Designing a minibinder for a HicB family antitoxin

How does a small helical protein grip a surface where oily side chains lie among acids, amides and histidines? It has to cover the nonpolar parts without leaving polar groups cut off from both water and a partner. That is the problem at this site, formed by helices and strands of a type II toxin-antitoxin system HicB family antitoxin from Nitrososphaerota.

The target sequence is MQPSTVSKKTYQVILDKDENGMIFARCDELHANAEGKTEAEAKNNIKEAIELMVDHLNKDKSFSLKFVHKY

The starting binder, 75 residues long, is MSKRKRRLAYLFSYLVSLAPNDGKAKEVYKEFRKAARSKKSFEEVRDEFIGSFFELAEKLPDPEEKSEFVRKILA

A model of the two together, with the target as the first chain:
């Protein structure tokens, strides 16, 4: 059950792939970057990076991610 | 790559992103990622790149953020 007054921050994450198949993830708003050999790995790693950055920048630790694929 | 190395990579990436026109910083970050993915220990990678971390961290304008960032790099 969600409280009707809670507004959860959504961070946009760009997923891109290089010529070698490495997946790169970036959240430009938080200057967070990560990579993985698979999409799942890159998604887990960028979430980890964002968690670090929201803590460092004293932001709300309750957030959602929106993934935008460029590949 | 270990969690400690990944955390260091995220901190380094943040610093590099604040200097988008600094090609030397981007090249150093590439070399850091290569070292981090290697069999070198966290301590070996940290020590090899500590000078670069401190140089980039000096560009942070807020003294409290700079101090906190240096502490995170050394942890």
């Amino acid at each position: 059950m969600q409280p009707s007054t809670v507004s959860k921050k959504t961070y946009q994450v760009i997923l891109d792939k290089d010529e070698n198949g490495m997946i790169f993830a970036r959240c430009d708003e938080l200057h967070a970057n990560a990579e993985g050999k698979t999409e799942a790995e890159a998604k887990n790693n960028i979430k980890e990076a964002i968690e670090l950055m929201v803590d460092h920048l004293n932001k709300d630790k309750s957030f959602s991610l929106k993934f935008v694929h460029k590949y | 790559m270990s969690k400690r190395k990944r955390r260091l990579a995220y901190l380094f990436s943040y610093l590099v992103s604040l200097a988008p026109n600094d090609g030397k910083a981007k090249e150093v970050y590439k070399e850091f990622r290569k070292a981090a993915r290697s069999k070198k220990s966290f301590e070996e990678v940290r020590d090899e790149f500590i000078g670069s971390f401190f140089e980039l961290a000096e560009k942070l304008p807020d003294p409290e953020e700079k101090s906190e960032f240096v502490r995170k790099i050394l942890a």

All structures and outcomes here are computed predictions about the interface, not measurements. Each design is built on and compared with the template, the best design so far. Substitutions are always in the binder, and the residues they touch are the target's.

What is the expected binding outcome of R7→L, K26→Q and F69→L? R7 in helix 1 grazes target L52, K26 in helix 2 has no steady partner, and F69 in helix 4 rests against target H56. Probably improved binding, and this design becomes the template. L69 still meets H56, L7 brushes E48 and L52, and Q26 stays free. Leucine may fit beside the histidine better than a rigid ring, though the three substitutions share the credit.

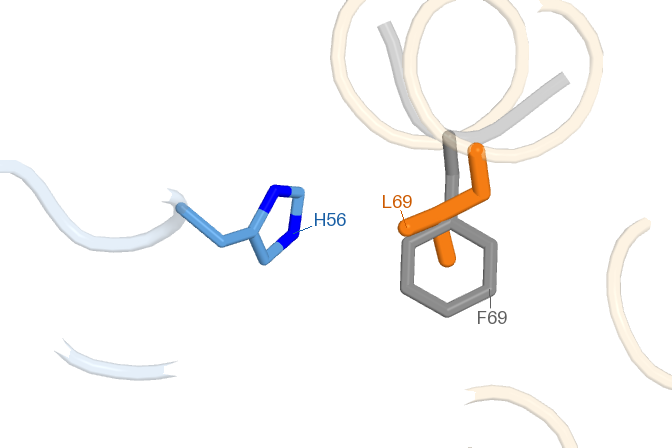
F69→L beside target H56, with the old side chain gray, the new one orange and target residues blue. The close-ups each come from a single predicted structure, whose polar contacts are dashed; only those that persist from model to model count as bonds in the text.

Are Y10→N, S13→F and Y14→I, all in helix 1, a good idea for binding? Y10 lies against target A34, E48, A49 and L52 and hydrogen-bonds to E48 and the N45 backbone. S13 touches N33, and Y14 covers H31, M53 and H56. Predicted binding drops sharply, so the template stays. The binder cannot be placed reliably, plausibly because two broad rings are gone.

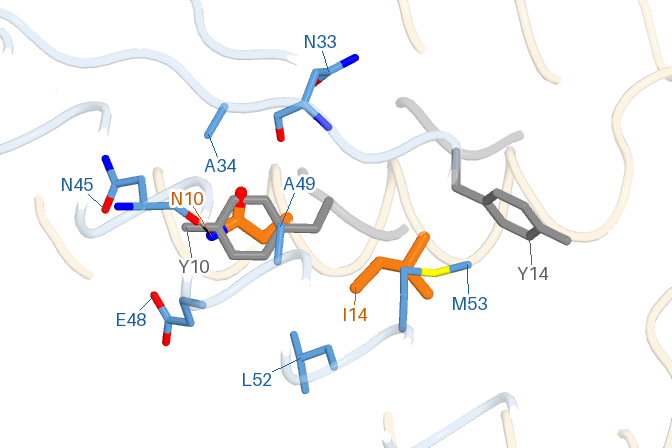
Y10→N and Y14→I near target N45, E48, L52 and M53.

True or false: Y14→L, E68→Y and L69→Q strengthen binding? All three original residues touch target H56, E68 with a hydrogen bond. False; modelled binding gets much weaker. No dependable arrangement emerges, perhaps because several supports around one histidine change at once.

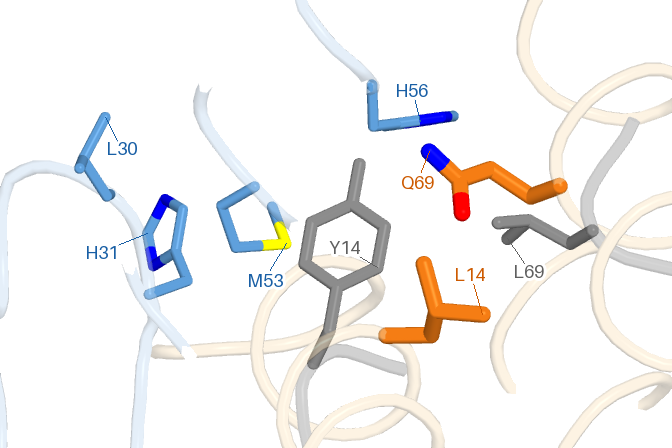
Y14→L and L69→Q near target H31, M53 and H56.

Should R33→Y, E65→K and E68→P go forward? Binder R33 lies on target F24 and forms a salt bridge with E35, while both binder glutamates hydrogen-bond to H56. No; they are predicted to undermine binding severely. The complex is uncertain, but losing a charge pair and putting proline into helix 4 could both hurt.

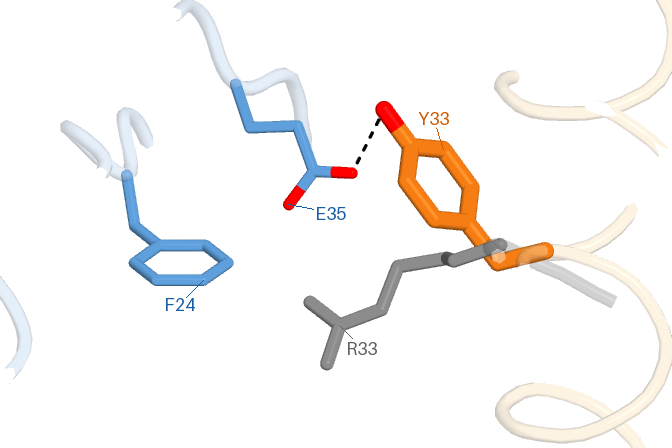
R33→Y beside target F24 and E35.

What should we expect from R6→M and S13→E, where R6 forms a salt bridge with target E48 and S13 touches N33? Probably greatly diminished binding, with no clear docking position. Removing a positive charge and adding a negative one likely suits this acid-bearing surface poorly.

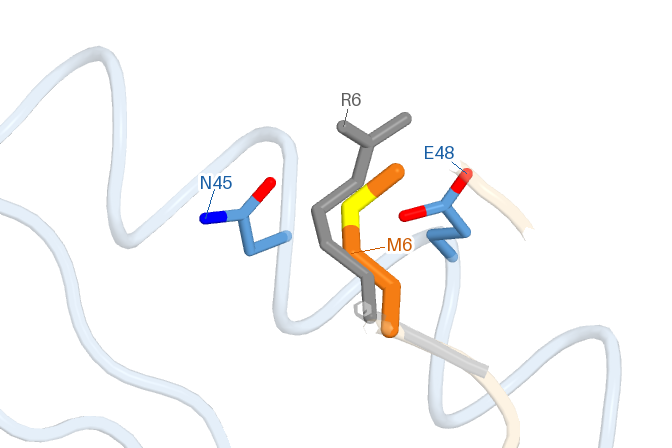
R6→M, laid onto the template's pose, near target N45 and E48.

How about S13→A and Y14→R, replacing the serine at target N33 and the ring across H31, M53 and H56: good idea or bad? Bad, by prediction; binding falls steeply. The new contacts are unresolved, but a flexible, charged arginine may be a poor stand-in for an aromatic face.

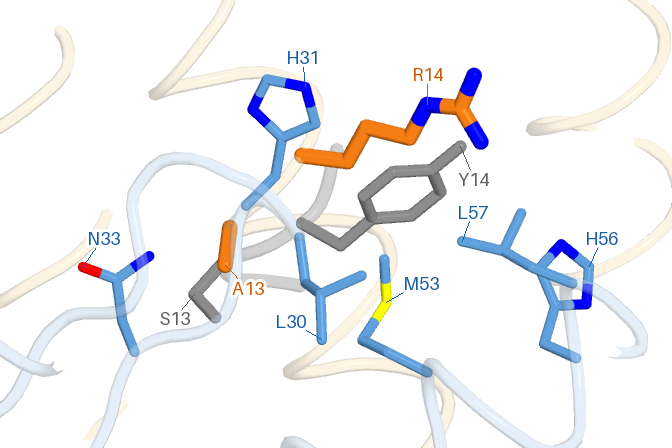
Y14→R and S13→A near target H31, N33, M53 and H56.

Is it true that Y14→A, E65→Y and E68→D, at three positions touching target H56, tighten binding? It is false; computed binding is far weaker. A14 still reaches H31 and M53, Y65 meets M53, and D68 has no steady partner. None now holds H56, which may account for the loss.

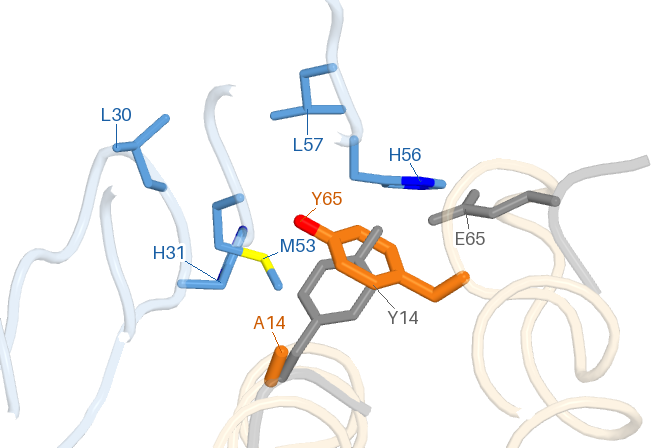
Y14→A and E65→Y near target H31, M53 and H56.

Do R6→A, R37→A and L69→A belong in an affinity-maturation round? The arginines pair with target E48 and E35, respectively, and L69 leans on H56. No; predicted binding suffers badly, and the binder finds no convincing placement. Alanine presumably supplies neither the charge nor the reach of what it replaces.

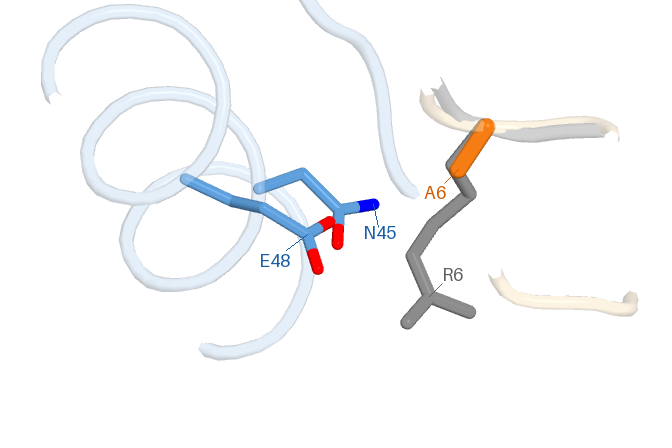
R6→A, overlaid on the template's pose, near target N45 and E48.

What is the likely effect of S17→G, E68→S and L69→F? S17 hydrogen-bonds to target H31, and the other two contact H56. Binding is expected to diminish. G17 and S68 only skim their partners, while F69 stays on H56. New contacts, including binder Y14 with target L57, apparently cannot compensate, and glycine may also loosen helix 1.

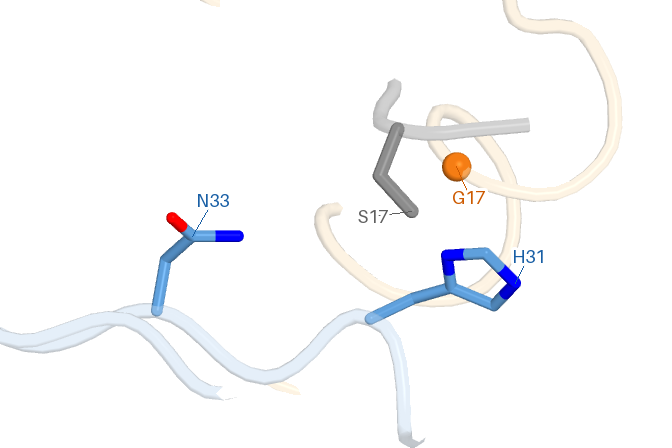
S17→G beside target H31 and N33.

Is it a good idea to combine A9→K, Y14→F and L69→F? A9 has no steady partner, Y14 spans target H31, M53 and H56, and L69 also meets H56. Modelled affinity plunges, leaving no trustworthy geometry. The tyrosine hydroxyl might matter, but the added lysine or the larger residue at 69 could equally be responsible.

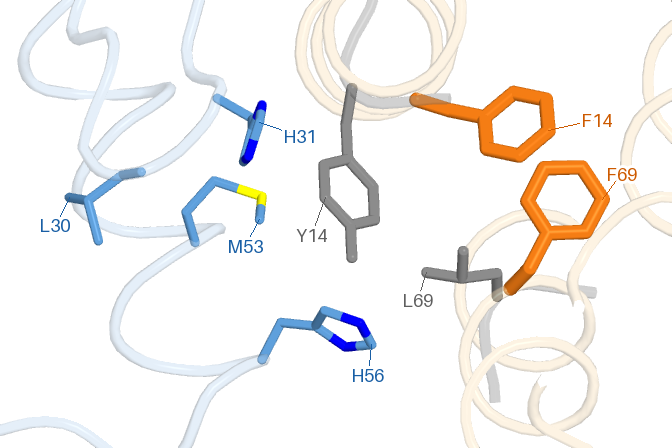
Y14→F and L69→F, laid onto the template's pose, near target H31, M53 and H56.

True or false: Y10→Q, Y14→N and R33→S improve binding? The tyrosines cover target residues including L52 and M53, and R33 pairs with E35. False; predicted binding is much weaker, and the placement is doubtful. These smaller polar groups probably cannot replace the rings' packing or the arginine's charge.

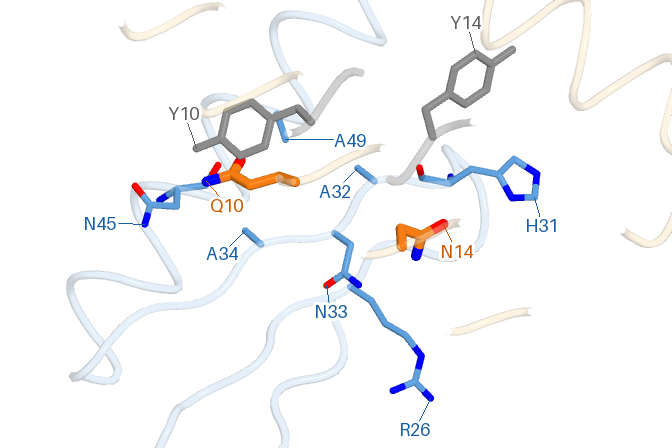
Y10→Q and Y14→N near target H31, N33, A34, N45 and A49.

Should R37→Y and E68→S be adopted, given that R37 forms a salt bridge with target E35 and E68 hydrogen-bonds to H56? Yes; they are predicted to boost binding, and this design becomes the template. Y37 both hydrogen-bonds to E35 and lies against it, S68 only grazes H56, and binder K72 settles on target L52. Tyrosine may help by adding packing while keeping a polar link, though neither substitution is tested alone.

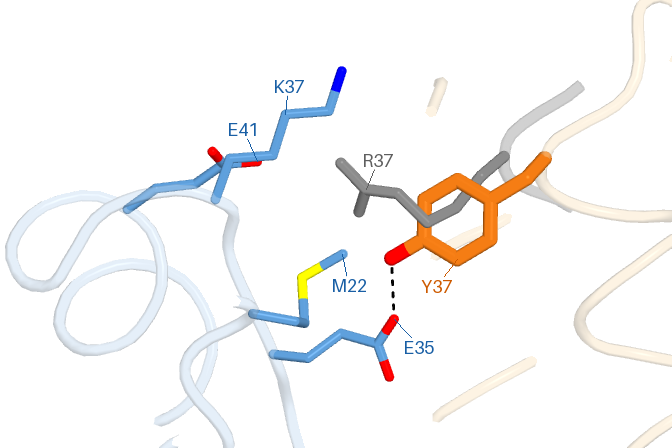
R37→Y near target M22, E35, K37 and E41.

What outcome would you expect from L18→A, E65→F and L69→A? L18 rests on target H31, and the others on H56. Probably diminished binding in the model. A18 and F65 keep their partners, but the hydrogen bond from 65 disappears and A69 loses contact. Those losses seem to outweigh new hydrogen bonds from binder D62 and S68 to target H56.

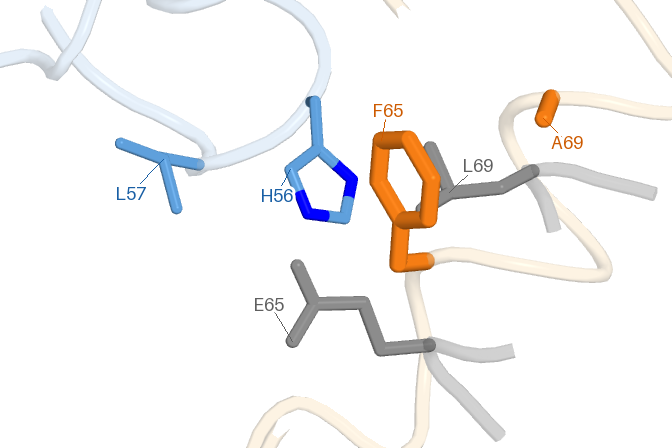
E65→F and L69→A beside target H56 and L57.

Good idea or bad: L15→M, at a position with no steady target contact, plus L18→V, against target H31? Bad for predicted binding, which drops. M15 stays off the target, V18 still touches H31, and contacts even appear elsewhere, so contacts do not explain the result. Valine's lower preference for helices might contribute.

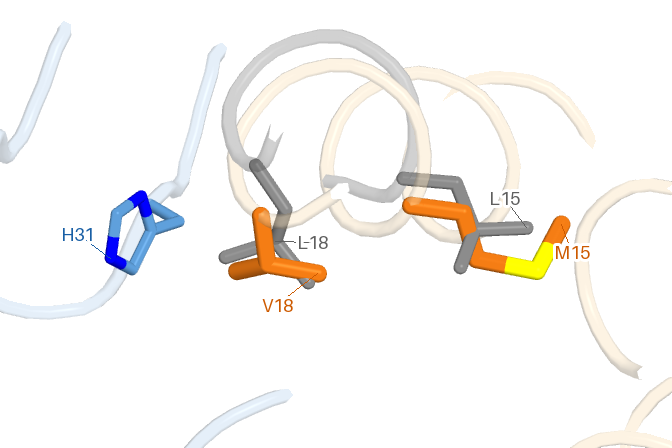
L18→V and L15→M with target H31.

True or false: L18→V, S52→D and E65→S strengthen binding? L18 touches target H31, S52 in helix 3 has no steady partner, and E65 hydrogen-bonds to H56. False; computed binding weakens greatly. V18 keeps its contact, but S65 hardly reaches H56. Losing the glutamate's bond may matter, even though binder S68 gains one to that histidine.

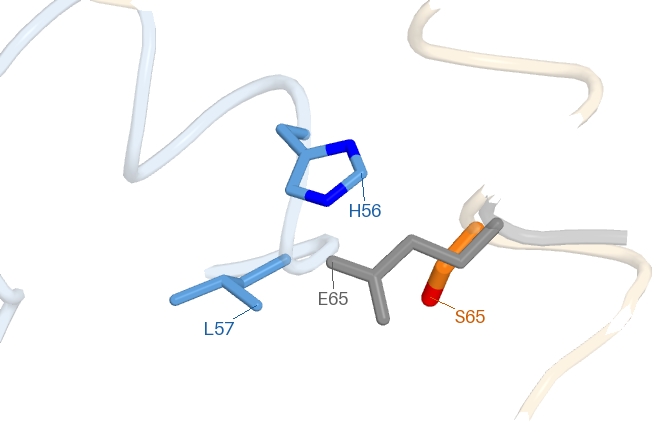
E65→S beside target H56 and L57.

Should F54→Y and L69→F be carried forward? F54 in helix 3 makes no lasting target contact, while L69 sits against H56. No; they appear to undermine modelled binding severely. Y54 remains off the target and F69 still meets H56, so the contacts offer little explanation. A poorer fit at 69 or disturbed packing within the binder is possible.

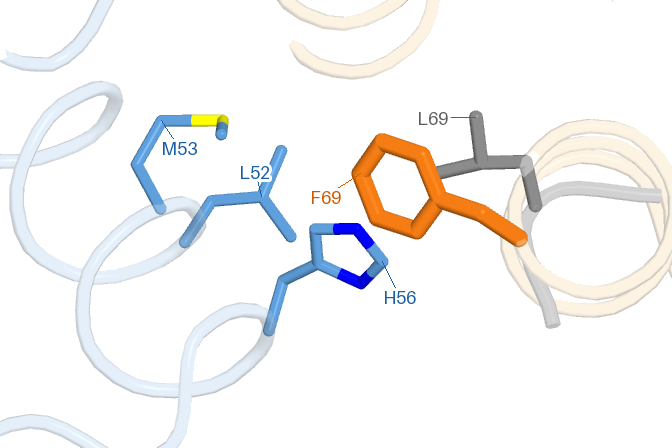
L69→F near target L52, M53 and H56.

What is the expected outcome of G23→E in helix 2 and L74→A in helix 4, where neither residue steadily touches the target? Probably unchanged binding, so the template stays. The replacements find no partners either, which likely explains the neutral prediction.

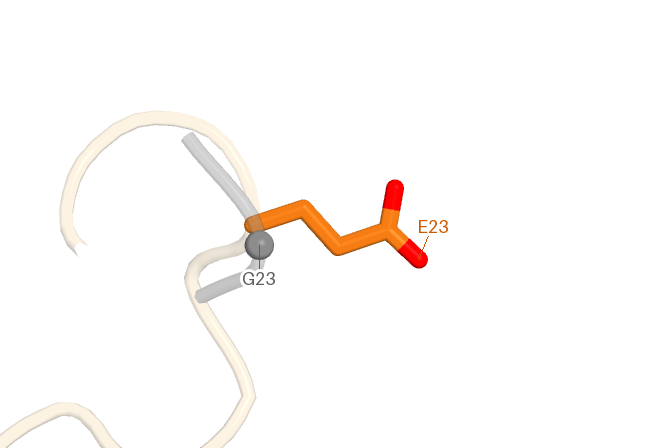
G23→E, with no target residue close enough to draw.

Are R6→K, Y10→R and S13→T a good idea? R6 pairs with target E48, Y10 nestles among A34, E48, A49 and L52, and S13 touches N33. Predicted affinity falls a long way, with no reliable complex to inspect. Losing the ring is a natural suspect, although the two milder substitutions cannot be cleared.

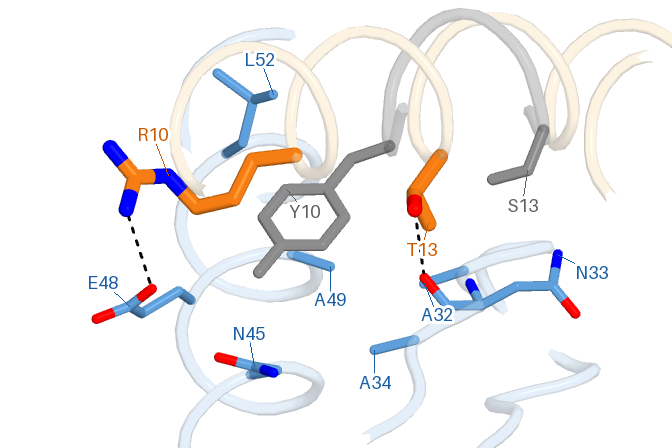
Y10→R and S13→T near target N33, A34, E48, A49 and L52.

The best design overall carries R7→L, K26→Q, R37→Y, E68→S and F69→L. It is predicted to bind far better than the start, with a confidently modelled interface.

Its sequence is MSKRKRLLAYLFSYLVSLAPNDGKAQEVYKEFRKAAYSKKSFEEVRDEFIGSFFELAEKLPDPEEKSSLVRKILA

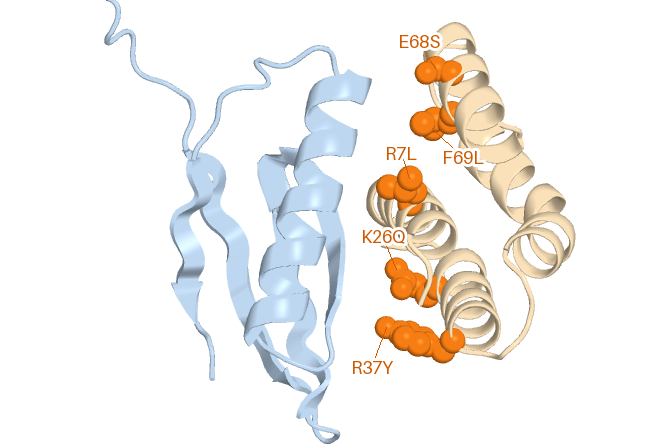
The final complex, with the target pale blue, the binder pale orange and side chains that differ from the start as orange spheres.

So what does this target want? Because substitutions always come in groups here, preferences at single positions are inferences. On binder helix 1, the predictions favor tyrosines at 10 and 14, the first combining packing around target A49 and L52 with hydrogen bonds, the second covering H31 and M53. Around them, they favor arginine at 6 for target E48, small serines at 13 and 17 for N33 and H31, and leucines at 11 and 18 for L52 and H31.

On helix 2, they favor arginine at 33 and tyrosine at 37, both engaging target E35. On helix 4, they favor a hydrogen-bonding glutamate at 65 and leucine at 69 against target H56, while 68 can shrink to serine. They argue against replacing either helix 1 tyrosine, stripping the arginines at 6 and 33, shortening the leucine at 18, or making 69 aromatic, polar or tiny.